# A nanobody against a Rhodobacterales antibiotic biosynthesis monooxygenase

The surface covered by this nanobody, on an antibiotic biosynthesis monooxygenase from Rhodobacterales, consisted of a strand with backbone groups open to hydrogen bonding and a largely nonpolar patch among the neighboring helices. Every structure and outcome described here was computed, and none rests on a binding measurement.

Target sequence: MTQIAETVTFKLAADVTKEDFVNIMKGTESFVRNADGFVFRRLSAGDDGLWTDTVIWADMDCAQSAAAAFPKQDFAPAVMAAIAPDTVTMRHDAIHWTIGAS

Starting nanobody: EVQLVESGGGLVQPGRSLTLSCAASGFTVSGNAMGWYRQAPGKQRELVAAILSTVTIYADSVKGRFTISRDNAKNSIYLQMNSLRPEDTALYYCAKVGRNWSVKNLLGNVDYWGQGTQVTVSS

Predicted structure:
């Protein structure tokens, strides 16, 4: 099965600090960790204020199942309110090669 | 087989309301990005509203008047259209947005279109 890189980019809503946003996103950890097919996640930000949230899923069905469950979670309104909606992009890319640190 | 079937269009007077429905089959609306689009005579097809995994988006011309919603049990999406204006006259399409999208280019990322339902607003 081909793993999927789910990559979301966005800017934060007005008045949301980096620290506030990271604290909000830490609230999603248990959901993502326990989602079927979860492999890996990182959240990063560039100096230009663009955030990137990357999740590796075992396959596309797992990514779609997690996306279906996300809006039902208690933390979802806070996450959605913290993101500037006109800035969002979403990609699901097939992973062809991976290496990790030893 | 994927199908999207719109209903609820019609002829209405300005200021009235309509609810459009879109029943999906061949996939679940839950977990997929979905949208309502419209095409007025002589104009390009444009986004009206989208319900995405992290955000809900509305065209500026419909903000405050239209509401997109999803009913996972009926595998359907809806567009509640209030305070209708003659400028809202168009063929309205339900769409499944692909797995890759940008809010700035949601039109270019549609996987499947419905057949459309006509909304005509005239006095």
């Amino acid at each position: 099965m081909t793993q999927i890189a789910e990559t979301v980019t966005f800017k934060l809503a007005a008045d949301v600090t980096k620290e506030d946003f990271v604290n909000i996103m830490k609230g999603t950890e248990s959901f993502v960790r326990n989602a079927d097919g979860f492999v890996f996640r990182r959240l990063s930000a560039g100096d230009d204020g663009l955030w990137t949230d990357t999740v590796i899923w075992a396959d596309m069905d797992c990514a779609q199942s997690a996306a279906a469950a996300f809006p039902k979670q208690d933390f979802a309104p806070a996450v959605m309110a913290a993101i500037a909606p006109d800035t969002v992009t979403m990609r699901h890319d097939a992973i062809h090669w991976t290496i990790g640190a030893s | 087989e994927v199908q999207l079937v719109e209903s609820g269009g019609g002829l209405v007077q300005p200021g009235r309301s309509l609810t459009l429905s879109c029943a999906a089959s061949g996939f679940t609306v839950s977990g997929n990005a979905m949208g309502w689009y419209r095409q007025a005579p002589g104009k390009q097809r444009e986004l009206v509203a989208a319900i995405l995994s992290t955000v809900t988006i509305y065209a500026d011309s419909v903000k405050g008047r239209f509401t997109i919603s999803r009913d996972n049990a009926k595998n359907s999406i809806y567009l509640q259209m209030n305070s209708l204006r003659p400028e809202d006259t168009a063929l309205y399409y339900c769409a499944k947005v692909g797995r890759n999208w940008s809010v700035k280019n949601l039109l270019g990322n549609v996987d499947y279109w419905g057949q459309g339902t006509q909304v005509t607003v005239s006095s």

Residues are numbered sequentially along each chain, without an antibody numbering scheme. At the outset, binder residues 99 to 103, in the CDR3 loop, ran alongside target residues Val88 to His92. In CDR2, Val55 and Ile57 rested against target Pro85, while Asn32 in CDR1 hydrogen-bonded to target Gln64. Each variant was built from, and compared with, the best design so far, called the incumbent.

## CDR1 and the helix beside it

The CDR1 variant p.Ser30Ala/p.Gly31Trp was a poorer predicted binder than the starting design. The original residues had only grazed the target helix carrying Gln64, Ala67 and Ala68. Ala30 made no lasting contact, and although Trp31 leaned on Gln64, binder Asn32 lost its hydrogen bond to that residue and binder Arg99 stopped packing against target His92. The bulky indole may have displaced its neighbors, but the two mutations were not separated.

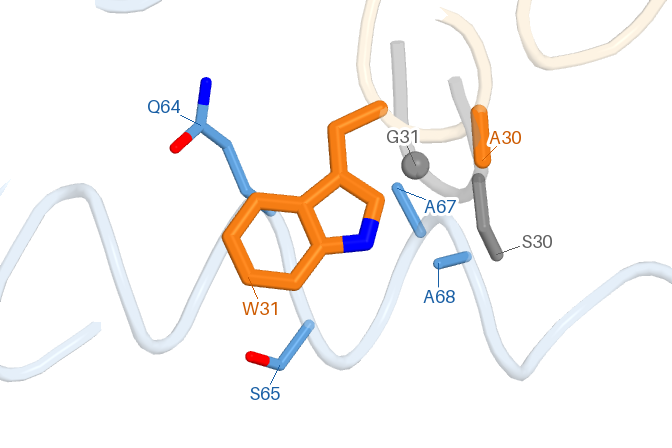
The p.Ser30Ala/p.Gly31Trp site, with old side chains in gray, new ones in orange, and target Gln64, Ala67 and Ala68 in blue. These views use one predicted model apiece and draw its polar contacts as dashes; the discussion ignores those that don't recur across predictions.

## CDR3 along the target strand

The calculation strongly disfavored p.Asn100Glu/p.Ser102Ile. In the incumbent, Asn100 lay against target Arg91 and hydrogen-bonded to the backbone of His92, while Ser102 touched target Thr89. The variant could not be placed reliably on the target, so its contacts were unknown and neither mutation could be singled out.

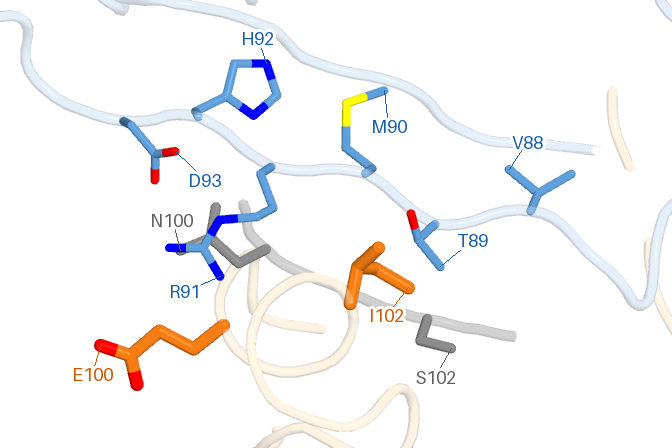
The p.Asn100Glu/p.Ser102Ile variant laid onto the earlier design's pose, beside target Thr89, Arg91 and His92.

With p.Trp101Gln, the nanobody became a far poorer predicted binder. Trp101 had covered target Val88, Thr89 and Met90 and shared a backbone hydrogen bond with Met90. No trustworthy arrangement emerged for the variant. Glutamine can form the same backbone bond, which suggested that the broad aromatic side chain was itself important.

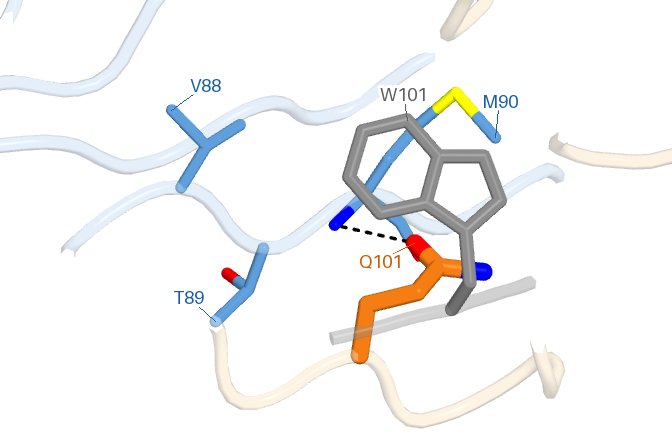
Close-up of p.Trp101Gln with target Val88, Thr89 and Met90.

At the same position, p.Trp101Pro was also heavily disfavored by the calculation, and its binding geometry was uncertain. Proline lacks both the indole surface and a backbone NH, and it restricts the shape of the chain. It may therefore have spoiled the pairing with target Met90 as well as the packing.

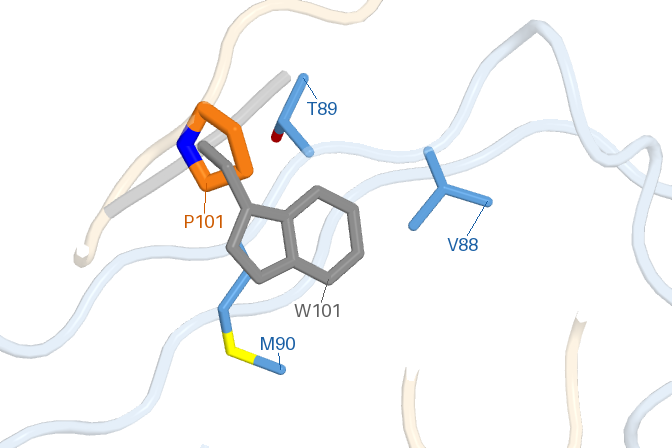
The p.Trp101Pro variant superposed on the earlier pose, near target Val88, Thr89 and Met90.

The mutation p.Asn100Asp gave a much poorer predicted binder, with no dependable placement. Aspartate is about the size of asparagine and might seem a natural partner for target Arg91. Its carboxylate, however, cannot donate a hydrogen bond, so loss of the link to the target His92 backbone was a plausible cause.

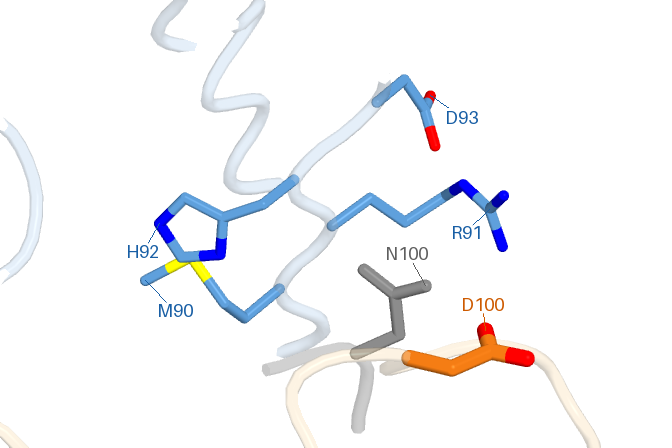
The p.Asn100Asp variant laid onto the earlier pose, with target Arg91, His92 and Asp93.

The calculation favored p.Arg99Ile, which became the incumbent. Like arginine, Ile99 packed against target Met60 and His92 and hydrogen-bonded to His92 through its own backbone, so the contacts alone did not explain the gain. A compact, uncharged side chain perhaps suited the methionine and the histidine ring better than a long, flexible cation.

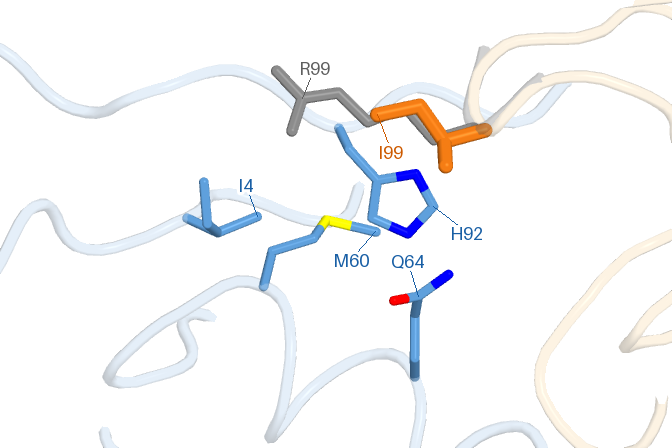
Close-up of p.Arg99Ile among target Met60, Gln64 and His92.

## Around target Pro85 and Val88

In CDR2, p.Val55Glu made a poorer predicted binder than the Ile99 incumbent. Val55 had sat against target Pro85 and Val88, whereas Glu55 merely brushed these and Asp86, and binder Ile57 also lost its hold on Pro85. A carboxylate was probably ill suited to a nonpolar spot beside an acidic residue.

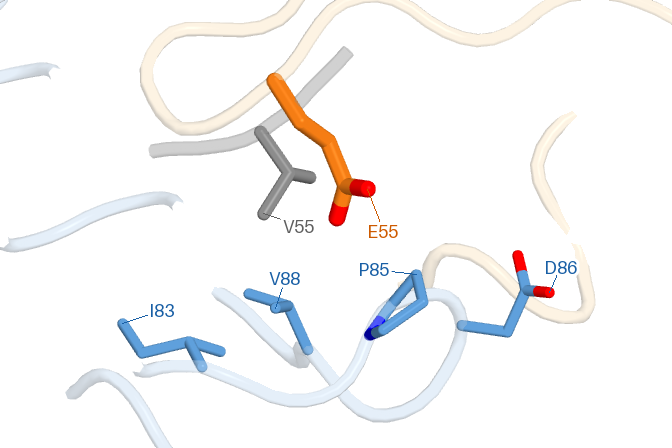
The p.Val55Glu site with target Pro85, Asp86 and Val88.

The CDR3 pair p.Asn100Ser/p.Val103Phe was strongly disfavored by the calculation. Val103 had packed against target Asp86 and Val88 and paired with the Val88 backbone, but the variant had no credible modelled position. The shorter serine might have failed to reach target His92, the phenyl ring might have crowded the other end of the segment, or both.

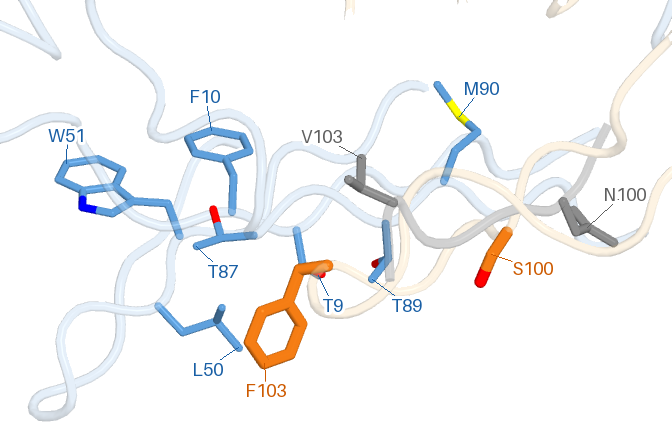
The p.Asn100Ser/p.Val103Phe variant set onto the earlier pose, with target residues including Thr87, Thr89 and Met90.

## The helical face around target Ala67

Introducing p.Ser53Tyr into CDR2 left predicted binding about the same, and the mutation was not kept. Serine had skimmed target Ala67, Phe70, Met80 and Met90, while tyrosine settled against Ala67, Phe70 and Met90. Binder Thr54 gained contact with target Pro71, but binder Val55 lost target Val88, so gains and losses may have cancelled.

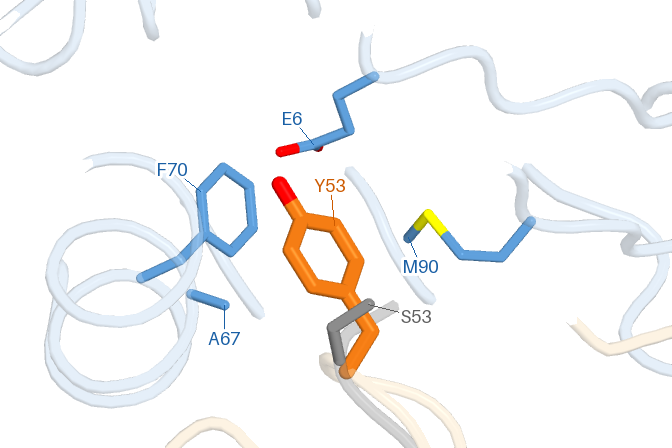
Close-up of p.Ser53Tyr with target Ala67, Phe70 and Met90.

The variant p.Asn32Tyr/p.Val103Ile, spanning CDR1 and CDR3, was a poorer predicted binder. Tyr32 replaced the hydrogen bond to target Gln64 with packing. Ile103 kept the backbone bond to target Val88 and the contact with Asp86, but its packing shifted from Val88 to Pro85, and binder Val55 also left Val88. New contacts from binder Thr28 and Ser30 to target Ala68, and from binder Gly31 to Gln64, evidently did not compensate. Either mutation could have been responsible.

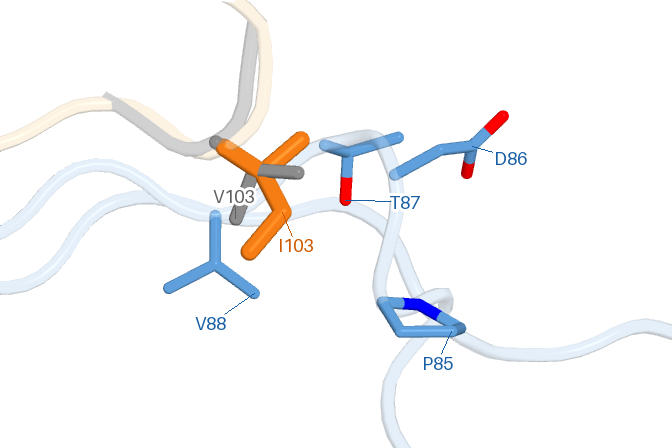
The p.Val103Ile mutation beside target Pro85, Asp86 and Val88.

The calculation neither favored nor disfavored p.Gly31Ala, so the incumbent retained glycine. The added methyl group turned glancing CDR1 contacts with target Gln64 and Ala68 into packing, while binder Val55 exchanged target Val88 for Met80. There seemed to be room for a small side chain here, with little net reward.

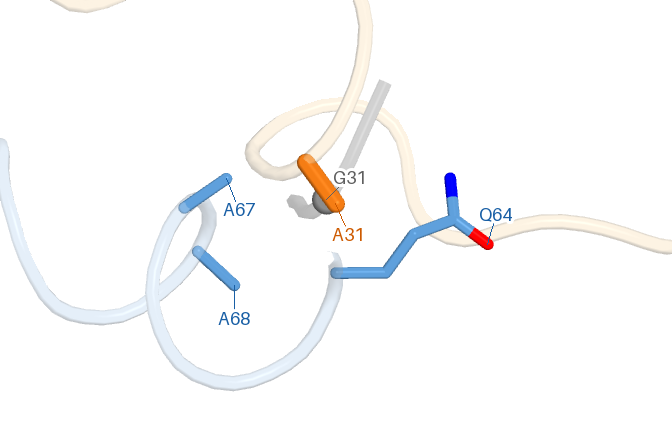
The p.Gly31Ala site with target Gln64, Ala67 and Ala68.

## The nonpolar contacts of CDR2 and CDR3

With p.Val55Leu, the design was a better predicted binder, and Leu55 joined Ile99 in the incumbent. Leucine preserved the contacts with target Pro85 and Val88 and also reached Met80, while binder Thr54 came to rest on target Pro71. The extra carbon probably extended the hydrophobic contact without sacrificing what valine had provided.

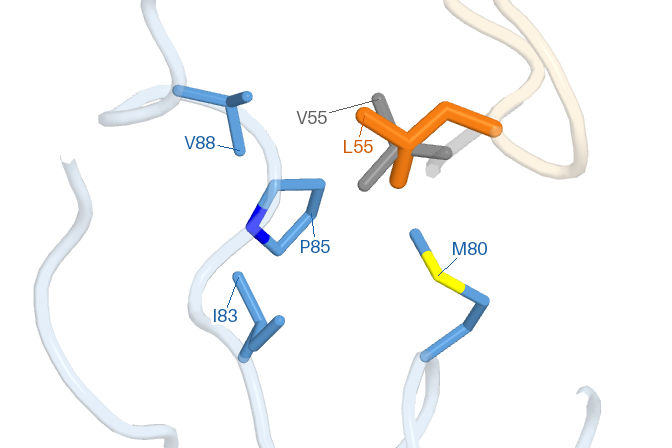
Close-up of p.Val55Leu among target Met80, Pro85 and Val88.

Back in CDR3, p.Ile99Gly was disfavored by the calculation. The backbone hydrogen bond to target His92 survived, but the packing against Met60 and His92 vanished with the side chain. This implied that position 99 contributed more than its backbone, although glycine's flexibility may also have cost something.

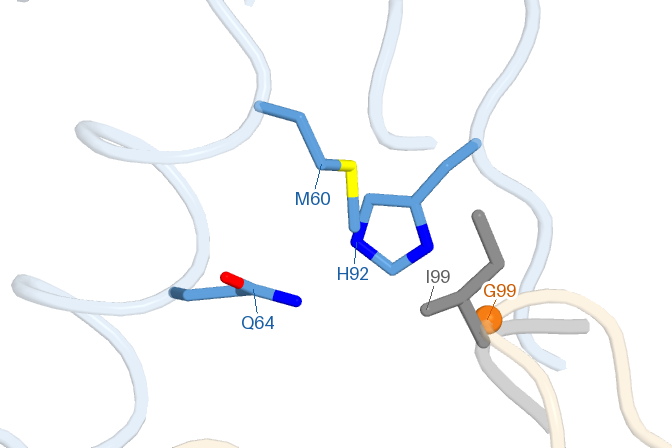
The p.Ile99Gly site with target Met60, Gln64 and His92.

The CDR2 mutation p.Leu55Tyr yielded a poorer predicted binder. Tyrosine still met target Met80 and Val88 and picked up Ile83, but it gave up Pro85. Taken with valine, glutamate and leucine, this suggested that the site preferred a medium-sized aliphatic group to either a charge or a long, flat ring.

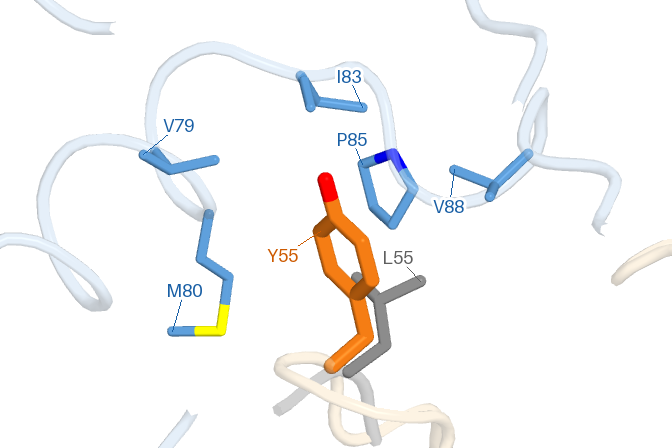
Close-up of p.Leu55Tyr with target Met80, Ile83, Pro85 and Val88.

In the same loop, p.Ser53His/p.Thr54Phe was favored by the calculation, and both mutations entered the incumbent. Where serine had made only faint contact, His53 pressed against target Ala67 and Met90. Phe54 traded threonine's contact with target Pro71 for Val8, Phe70 and Met80, while binder Leu55 relinquished Met80. Burying a phenyl ring among these nonpolar residues was a reasonable explanation, but neither mutation was tested alone, so the credit belonged to the pair.

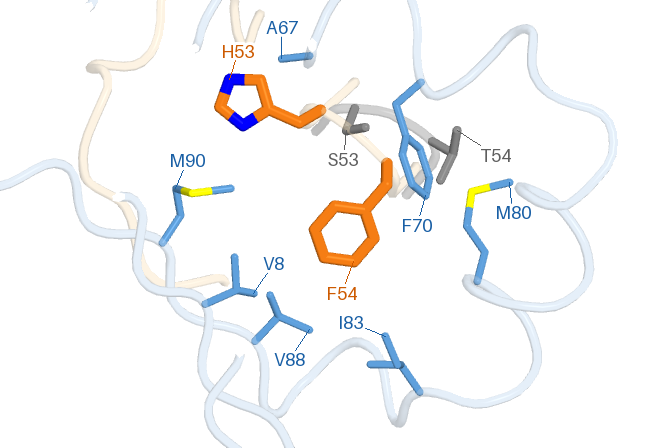
The p.Ser53His/p.Thr54Phe site amid target Val8, Ala67, Phe70, Met80 and Met90.

The CDR3 variant p.Val97Ile was a comparable predicted binder and was not carried forward. Neither valine nor isoleucine made persistent contact with the target, consistent with a conservative change away from the binding surface.

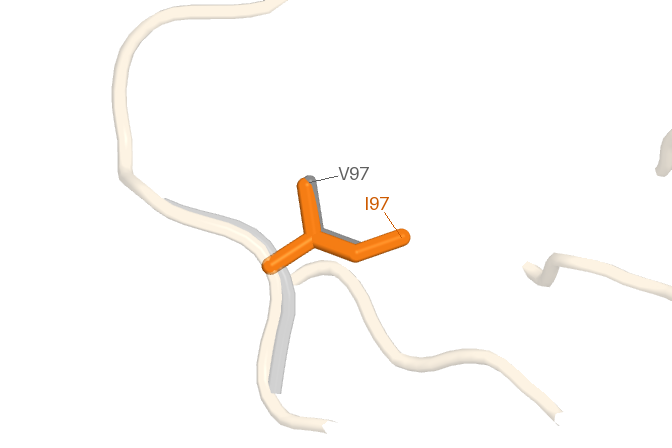
Close-up of p.Val97Ile, with no target residue near enough to be drawn.

## The interface as a whole

The best design overall carried p.Ser53His/p.Thr54Phe/p.Val55Leu/p.Arg99Ile. It was a far better predicted binder than the starting nanobody, and its interface was modelled with confidence.

Final nanobody: EVQLVESGGGLVQPGRSLTLSCAASGFTVSGNAMGWYRQAPGKQRELVAAILHFLTIYADSVKGRFTISRDNAKNSIYLQMNSLRPEDTALYYCAKVGINWSVKNLLGNVDYWGQGTQVTVSS

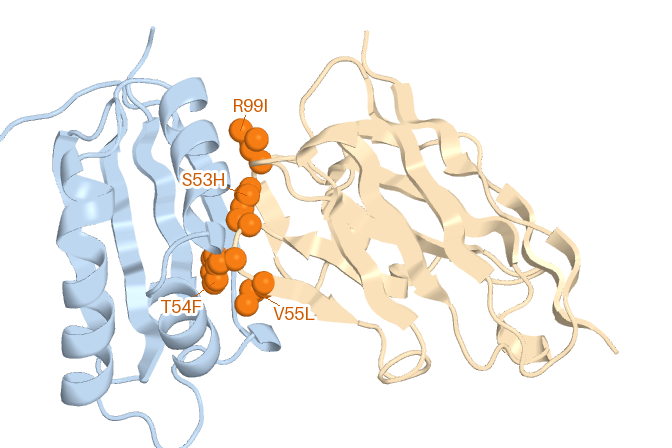
The whole final complex, with the target in pale blue, the binder in pale orange, and side chains that differ from the start as orange spheres.

The predictions favored a CDR3 that stayed paired with the target, through backbone hydrogen bonds from binder positions 99, 101 and 103 to target His92, Met90 and Val88. Along this segment they preferred an aliphatic isoleucine at 99, the neutral amide of asparagine at 100 and the large ring of tryptophan at 101. Binder Asn32, Ser102 and Val103 were also retained, though they were changed only in pairs and their individual requirements remained uncertain.

In CDR2, the calculation favored filling the nonpolar patch, with His53 and Phe54 together covering target Val8, Ala67, Phe70, Met80 and Met90, and Leu55 lying on target Pro85 and Val88. The predictions argued against an acidic residue at binder position 55 or 100, tyrosine at 55, glycine at 99, glutamine or proline at 101 and, more tentatively, large aromatic residues at 31 or 32.